# Nanobody design against an Agaricales GST N-terminal domain-containing protein

Target, a GST N-terminal domain-containing protein from Agaricales (possibly a single domain of it): MSTQPIIFYDIPSTAPGCAWSPNTWKIRYAFNLKGLPYKTTWIEYPDIADLCKSIGAEPTMIRKDGSPYYSLPVIKDPNTGAVVSDSARIADYLDATYPNLPKLMPAGTETLQRGFRVAAESATDPLTPYVIPAVAHILHPRSKEYFVRTREERFGKKLEDVVPTGEAHDVAWKALEAGYAKINGWTTPGSPFVMGDTVSYADLVIAAELQWCLKAFGANSDSWKGMMAWHEGRWARLISDLQRYEGPNEDVHA

Starting nanobody, numbered sequentially along the chain: EVQLQASGGGLVQAGGSLRLSCAASGSDDYNLPMAWYRQSPGKERELVAKSLYLGSIYADSVKGRFTISNDAAKNTVDLQMNSLKPEDTAVYYCNAGVRVTTAAGVRLRNVWGQGTQVTVSS

The two are predicted to dock like this:
Amino acid sequence: MSTQPIIFYDIPSTAPGCAWSPNTWKIRYAFNLKGLPYKTTWIEYPDIADLCKSIGAEPTMIRKDGSPYYSLPVIKDPNTGAVVSDSARIADYLDATYPNLPKLMPAGTETLQRGFRVAAESATDPLTPYVIPAVAHILHPRSKEYFVRTREERFGKKLEDVVPTGEAHDVAWKALEAGYAKINGWTTPGSPFVMGDTVSYADLVIAAELQWCLKAFGANSDSWKGMMAWHEGRWARLISDLQRYEGPNEDVHA
Amino acid sequence: EVQLQASGGGLVQAGGSLRLSCAASGSDDYNLPMAWYRQSPGKERELVAKSLYLGSIYADSVKGRFTISNDAAKNTVDLQMNSLKPEDTAVYYCNAGVRVTTAAGVRLRNVWGQGTQVTVSS
Repeated sequence: MSTQPIIFYDIPSTAPGCAWSPNTWKIRYAFNLKGLPYKTTWIEYPDIADLCKSIGAEPTMIRKDGSPYYSLPVIKDPNTGAVVSDSARIADYLDATYPNLPKLMPAGTETLQRGFRVAAESATDPLTPYVIPAVAHILHPRSKEYFVRTREERFGKKLEDVVPTGEAHDVAWKALEAGYAKINGWTTPGSPFVMGDTVSYADLVIAAELQWCLKAFGANSDSWKGMMAWHEGRWARLISDLQRYEGPNEDVHA
Repeated sequence: EVQLQASGGGLVQAGGSLRLSCAASGSDDYNLPMAWYRQSPGKERELVAKSLYLGSIYADSVKGRFTISNDAAKNTVDLQMNSLKPEDTAVYYCNAGVRVTTAAGVRLRNVWGQGTQVTVSS
């Protein structure tokens, strides 16, 4: 019995492999780790809300003015008829619906995995002023306009003014390194994964953020190379160990 | 079952070069994560170099002298050792990461080769 490919809605870019977003990368890794067939449908930022409404995807947040906020990832599973929004809810759905495939969240660890995600994302908050402006350079024109406008509203200033420079850079970059050192310190020395030898959603959370940095900064950038050298290559090892789960190249045939 | 066969060791004068090779067999998987370790008498086994798809990791003592490279089509990893020193004398071990996939999850297991002796005379 063959499984119909799950429709995976993701945001495109000009970066190698097209996929760049940390929120959708968590689910891209999840599909590939479980061996679930999927097909990516690429949606530009301005089209996300209309897509979500058209397929019955729930909003992921309610704005202060009461209006719904729609985001990716979203999946549509033709095998069950489900439409699921929100990366954490999608991960839960995949484990529950396909119990014979490798689990993302080992039994009894589900709450800890969700707690770990919050802690890890908090530890790497100093990434925001570096990576958000870098993303603008890899988006297609329609999504770039949308992204720059909405993120400048959130920051209250131009994206080029967000990037730390001079002494501010020295402080902020050290804070980012310290955030990754904190995550590294949570794990047993020498273990490849958060749970030791077993891959789990926690590792996909970290790896998705590293994919974000790789795509936004570029493989040849000093920022990426610096990150890969931190903590005796801890993060270089993680992303290499999960390379198998990156899936097929989506926008180049090389 | 995955097995690793290491070769290319031997005796060489200080300043010389050697090339170690490791071949993995018994795997349907390609692009296995592979590394070279070494162990000198009375010391613990230490990482020498690890091949990564976005670069490589080297021990500080070998940076600039050793180069790791891999051939995904042949499932081999090589270690080119230049400017050898007597301190590089050790048994060199190839290592590969093998994934064990079940419904419970994915686990990473290390597989080790037999080792090949490298001796650098002064």

All structures here are computed models, and the effects on binding are estimates that no experiment has tested.

1. The first variant combined L52Q in CDR2 with A103Y in CDR3. Leu52 had rested against the target's Ala236, Arg237 and Ser240, while Ala103 touched the target's Asn100 and made a backbone hydrogen bond with its Lys103. The pair was expected to reduce affinity sharply, and the starting design was kept. The binder could not be placed reliably, so contacts offered no explanation, and either mutation could have been responsible.

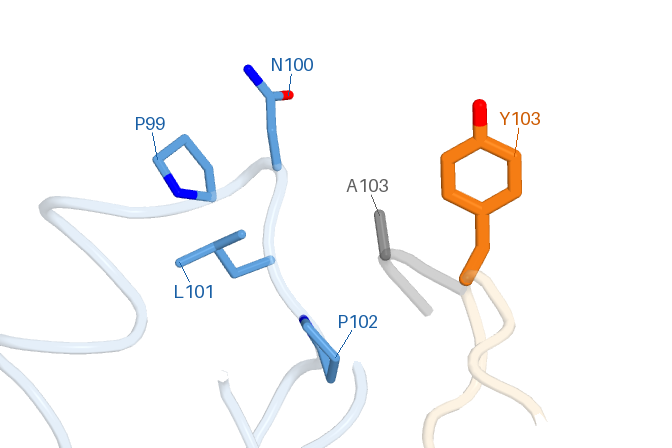
A103Y beside target residues Pro99 to Pro102, with the old side chain gray, the new one orange and the target's residues blue. Throughout, dashed lines are the polar contacts of just the one model drawn; the description keeps to bonds found in a majority of the models.

2. Y30K in CDR1 was paired with R99F in CDR3. Tyr30 had no stable contact; Arg99 hydrogen-bonded to the backbone of the target's Asp241 and lay against its Arg244 and Tyr245. A large gain in affinity was expected, and this became the best design so far. Lys30 also made no lasting contact. Phe99 lay against the same target residues, and the binder's Lys50 gained a salt bridge to Asp241. Replacing a positive charge near Arg244 with a ring may have helped, although the mutations were not separated.

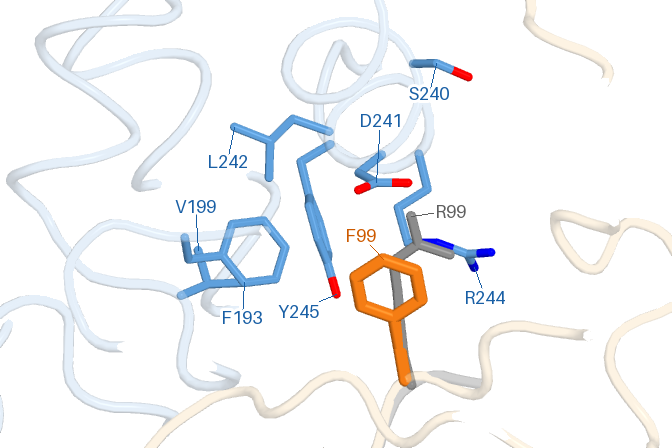
R99F with the target's Phe193, Val199, Asp241, Arg244 and Tyr245.

3. Next came S51Y in CDR2 and V106L in CDR3. Ser51 only grazed the target's Ser240; Val106 sat against the target's Leu33, Pro102 and Val199, bonding to the last through the backbone. Affinity was expected to fall, and both were dropped. Tyr51 made a backbone hydrogen bond to Ser240, and Leu106 traded packing on Val199 for the target's Tyr245. The binder's Thr101 and Ala103 lost their packing, suggesting that added bulk shifted CDR3.

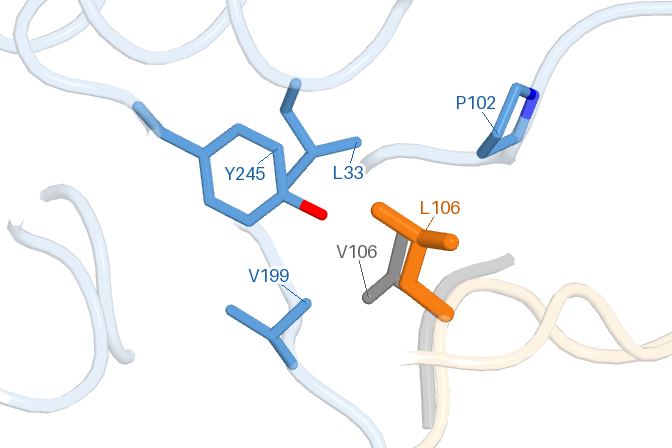
V106L among the target's Leu33, Pro102, Val199 and Tyr245.

4. L52F was tried with G105L in CDR3. Leu52 touched the target's Ala236 and Ser240, and Gly105 brushed its Pro102 and Lys103. The variant was expected to reduce affinity and was set aside. Phe52 kept the same partners, while Leu105 reached the target's Pro106 and Thr198. The binder's Thr101 and Ala103 again lost their packing, so the loop may have accommodated a side chain at 105 poorly.

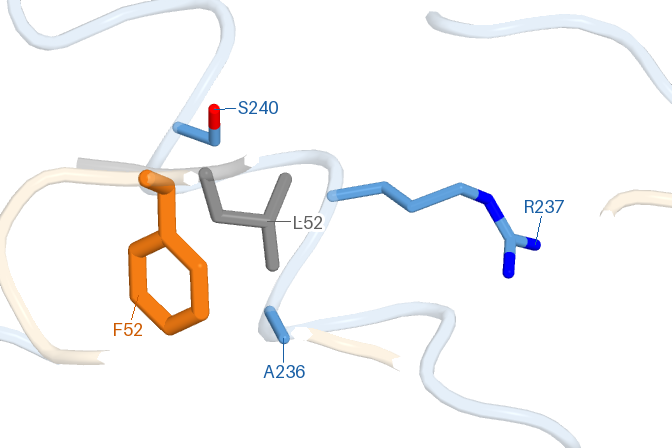
L52F beside the target's Ala236, Arg237 and Ser240.

5. D29Y in CDR1 and Y53I in CDR2 replaced an aspartate salt-bridged to the target's Arg244 and a tyrosine that touched its Gln243 and made a backbone hydrogen bond to its Ser240. Weaker binding was expected, so neither was retained. Tyr29 found no stable partner, and Ile53 kept only Gln243. Losing either polar interaction could account for the decline.

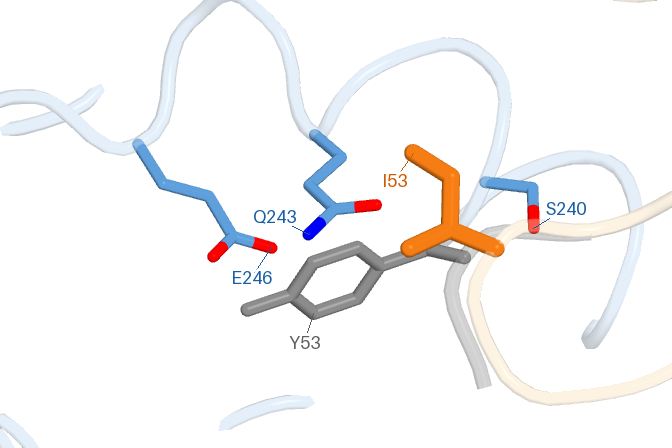
Y53I near the target's Ser240, Gln243 and Glu246.

6. K30Y restored tyrosine at a position without steady contact, while F99W enlarged the ring lying on the target's Asp241, Arg244 and Tyr245. Expected affinity was about unchanged, and the best design so far stood. Tyr30 still had no regular partner. Trp99 additionally reached the target's Phe193 and Val199, but the binder's Leu108 lost the target's Pro192. The site appeared to have room for a larger ring, with no net benefit in this pairing.

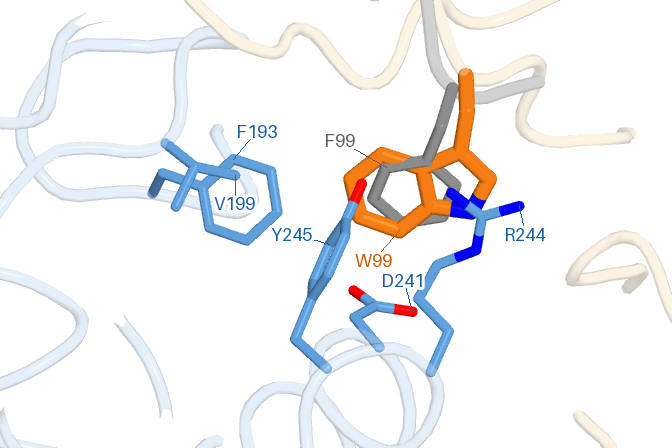
F99W with the target's Phe193, Val199, Asp241, Arg244 and Tyr245.

7. P33D in CDR1 accompanied F99Y. Pro33 had just reached the target's Arg244, and Phe99 covered its Asp241, Arg244 and Tyr245. Together they were expected to reduce affinity and were discarded. Asp33 formed a salt bridge with Arg244 but also came close to Asp241, where repulsion may have outweighed the gain. Tyr99 hydrogen-bonded to the Asp241 backbone and exchanged Tyr245 for the target's Phe193 and Val199, a shift that could also have mattered.

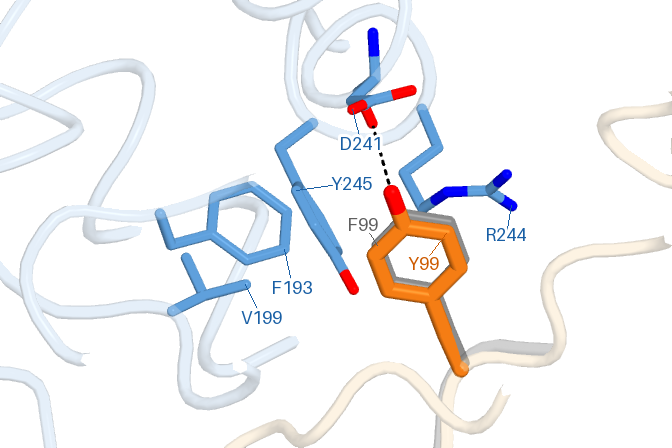
F99Y with the target's Phe193, Val199, Asp241, Arg244 and Tyr245.

8. N31Y alone changed a CDR1 residue in marginal contact with the target's Arg244. It left expected affinity much the same and was not adopted. Tyr31 settled against the target's Gln243 and Arg244, with a backbone hydrogen bond to the latter. The contacts did not explain why this brought no gain.

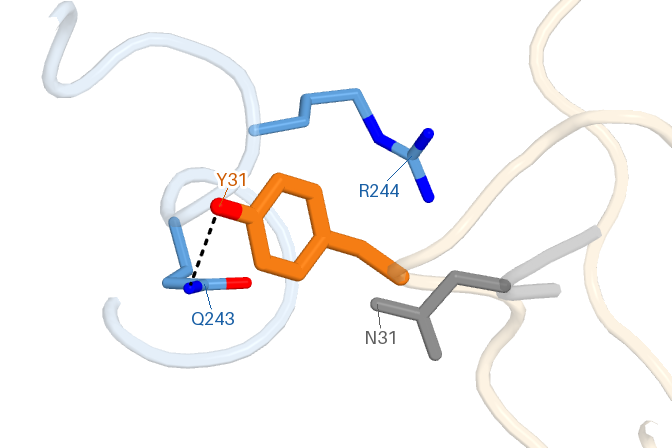
N31Y beside the target's Gln243 and Arg244.

9. F99N put a small amide in place of the ring resting on the target's Asp241, Arg244 and Tyr245. This was expected to reduce affinity greatly, and Phe99 stayed. Asn99 made only a hydrogen bond to Tyr245, and the binder's Ile57 lost the target's Gly233. As a single mutation, it showed the importance of position 99 in the models; a hydrogen bond apparently could not replace the ring's broad packing.

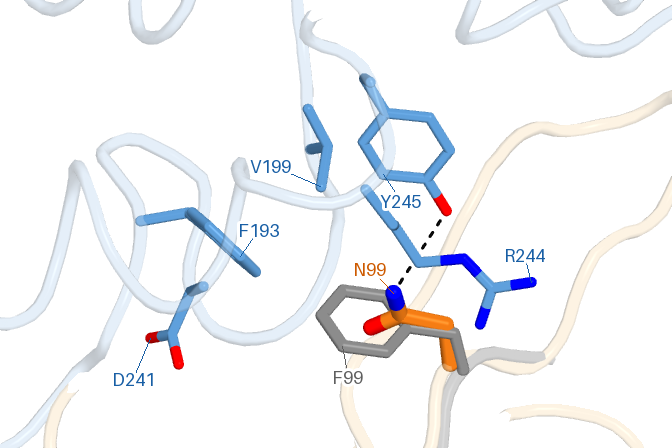
F99N with the target's Phe193, Val199, Asp241, Arg244 and Tyr245.

10. A103G removed the methyl group from a residue that touched the target's Asn100 and bonded through its backbone to the target's Lys103. No appreciable change in affinity was expected, and alanine was retained. Gly103 kept the hydrogen bond but lost Asn100, and the binder's Val106 lost the target's Pro102. The methyl group therefore seemed to contribute little.

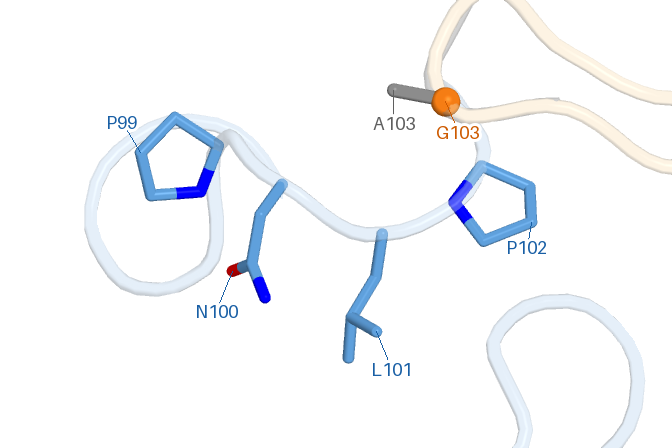
A103G beside target residues Pro99 to Pro102.

11. L52F was combined with F99L, altering the leucine on the target's Ala236 and Ser240 and the ring on its Asp241, Arg244 and Tyr245. Expected affinity dropped, and the variant was abandoned. Phe52 added the target's Arg237, and Leu99 exchanged Asp241 for the target's Phe193. The binder's Lys50 lost its salt bridge, and its Ile57 left the target's Gly233 and Arg237. Crowding in CDR2 and the missing ring at 99 were both plausible causes.

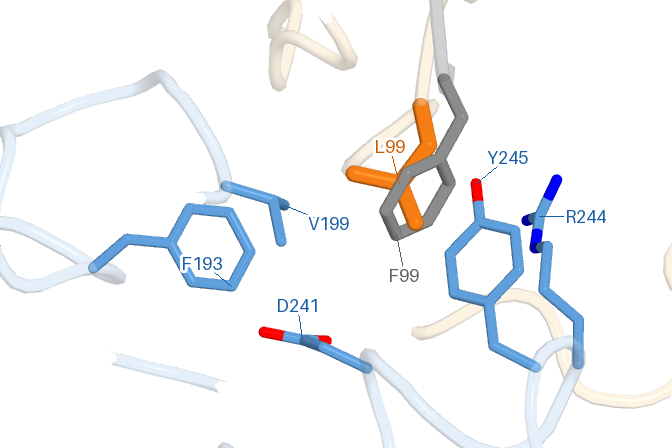
F99L with the target's Phe193, Val199, Asp241, Arg244 and Tyr245.

12. L52W and Y53F changed neighboring CDR2 residues. Leu52 met the target's Ala236 and Ser240; Tyr53 met its Gln243 and had a backbone hydrogen bond to Ser240. The combination was expected to reduce affinity and went no further. Trp52 added the target's Arg237, and Phe53 kept only Gln243. The binder's Lys50 and Ile57 lost the same contacts as in variant 11, suggesting that a ring at 52 displaced its neighbors from the helix.

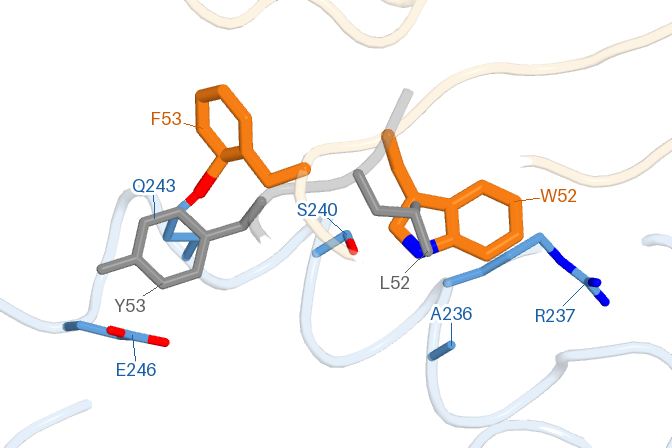
L52W and Y53F with the target's Ala236, Arg237, Ser240, Gln243 and Glu246.

13. P33R replaced the proline that grazed the target's Arg244. It was expected to enhance affinity and became the best design so far. Arg33 hydrogen-bonded to the target's Ser240, and the binder's Leu52 regained the target's Arg237, although its Lys50 lost the salt bridge to the target's Asp241. A long hydrogen-bond donor probably suited this polar stretch, and its charge may have complemented Asp241.

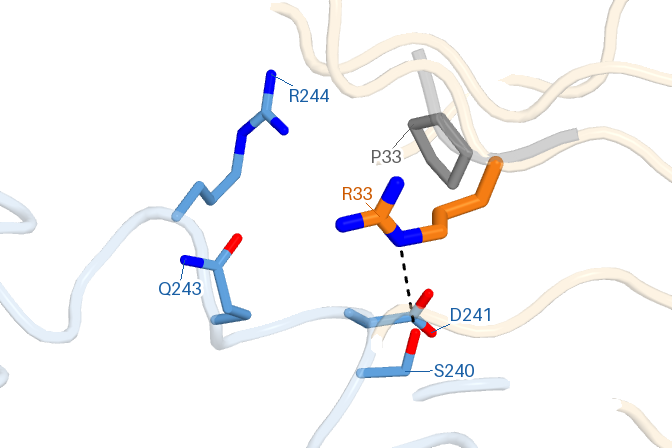
P33R near the target's Ser240, Asp241, Gln243 and Arg244.

14. N31Y was paired with L108R in CDR3. Asn31 lightly touched the target's Gln243 and Arg244; Leu108 lay on its Pro192 and Phe193 and made a backbone hydrogen bond with its Asp197. The pair was expected to enhance affinity, and both mutations were carried forward. Arg108 preserved those contacts and added a salt bridge to the target's Asp241. Tyr31 sat as in variant 8, while the binder's Tyr53 gained the target's Ile239 and Glu246. The earlier neutral result for N31Y pointed toward the salt bridge as the cause, but L108R was never tested alone.

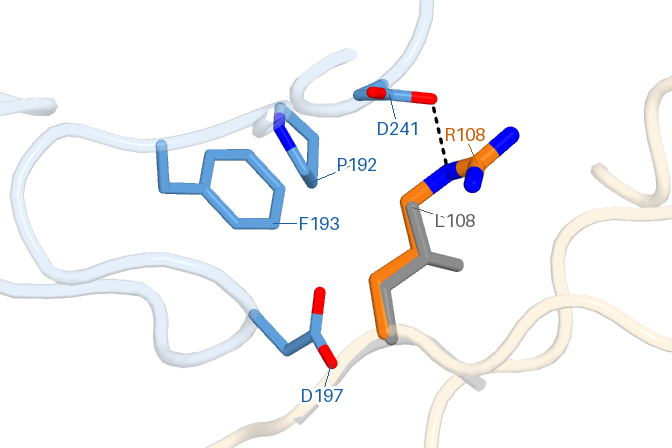
L108R with the target's Pro192, Phe193, Asp197 and Asp241.

15. A104L and G105R enlarged two CDR3 residues, both grazing the target's Lys103, with Gly105 also brushing its Pro102. Expected affinity was essentially level, so neither was kept. Leu104 reached the target's Asn100 and Leu101 and took over the backbone bond to Lys103, while Arg105 touched the target's Thr198. The binder's Thr101 and Ala103 lost their contacts, so gains and losses may have canceled.

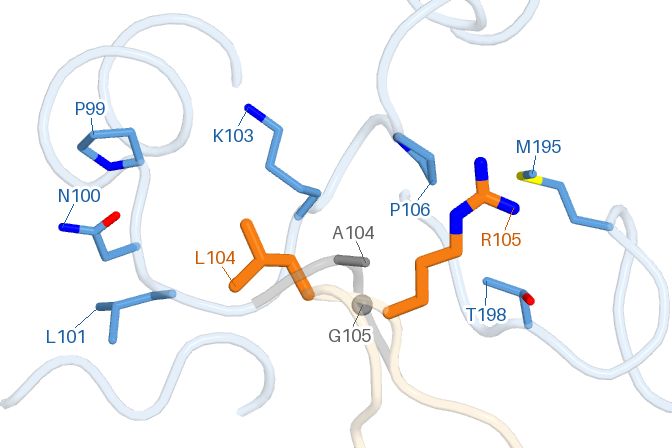
A104L and G105R near the target's Asn100, Leu101, Lys103, Pro106 and Thr198.

16. Y31F was made with L52T. Tyr31 lay along the target's Gln243 and Arg244, and Leu52 along its Ala236, Arg237 and Ser240. The variant was expected to reduce affinity and was not kept. Phe31 preserved the tyrosine's contacts, whereas Thr52 held only Ser240. The binder's Tyr53 lost the target's Ile239 and its backbone bond to Ser240. Poorer coverage of the helix by the shorter threonine seemed the likelier cause.

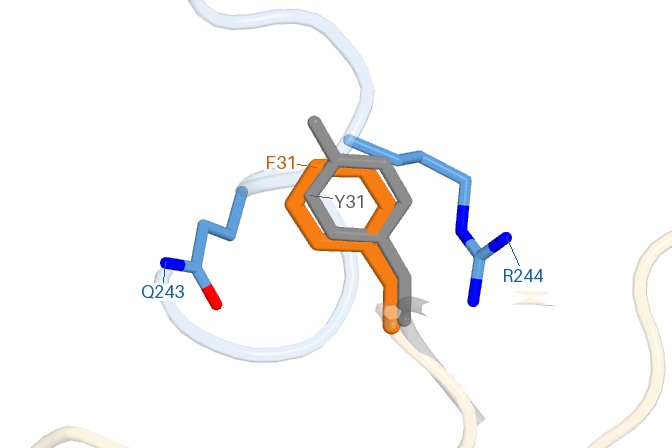
Y31F beside the target's Gln243 and Arg244.

Variant 14 was the best design overall, carrying Y30K, N31Y, P33R, R99F and L108R, with a confidently modeled interface and much higher predicted affinity than the start.

Final sequence: EVQLQASGGGLVQAGGSLRLSCAASGSDDKYLRMAWYRQSPGKERELVAKSLYLGSIYADSVKGRFTISNDAAKNTVDLQMNSLKPEDTAVYYCNAGVFVTTAAGVRRRNVWGQGTQVTVSS

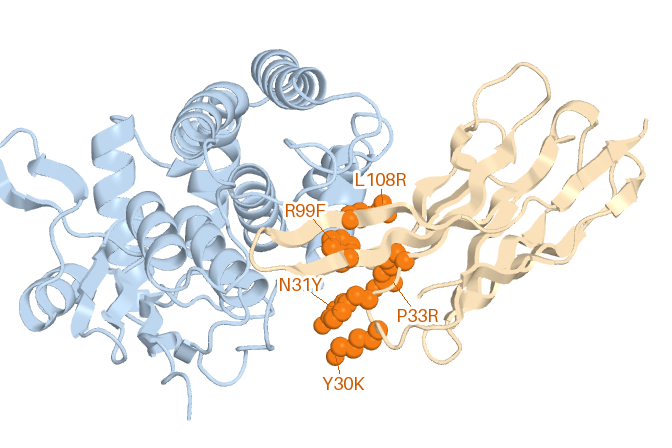
The final complex, with the target pale blue, the binder pale orange and the side chains that differ from the start as orange spheres.

The predictions favored a binder that covered the target's helix around Ala236 to Gln243 and the adjoining Arg244, with CDR3 making backbone hydrogen bonds to the target's Lys103, Asp197 and Val199. Binder position 99 called for a large, mostly nonpolar ring: phenylalanine was preferred, tryptophan appeared tolerated, and asparagine was strongly disfavored. Arginine was favored at 33, as a hydrogen-bond donor to the target's Ser240 or Gln243, and probably at 108, where it could both pack and pair with the target's Asp241.

The models also favored keeping the binder's Leu52 and Tyr53 on the helix, its Asp29 opposite the target's Arg244, and its compact Val106. Every replacement at these positions fared worse, though always alongside another mutation. Changes to avoid, on the same paired evidence, were rings or polar residues at 52 and an acid at 33 near Asp241. Extra bulk at 104 and 105 rearranged contacts without improving predicted affinity.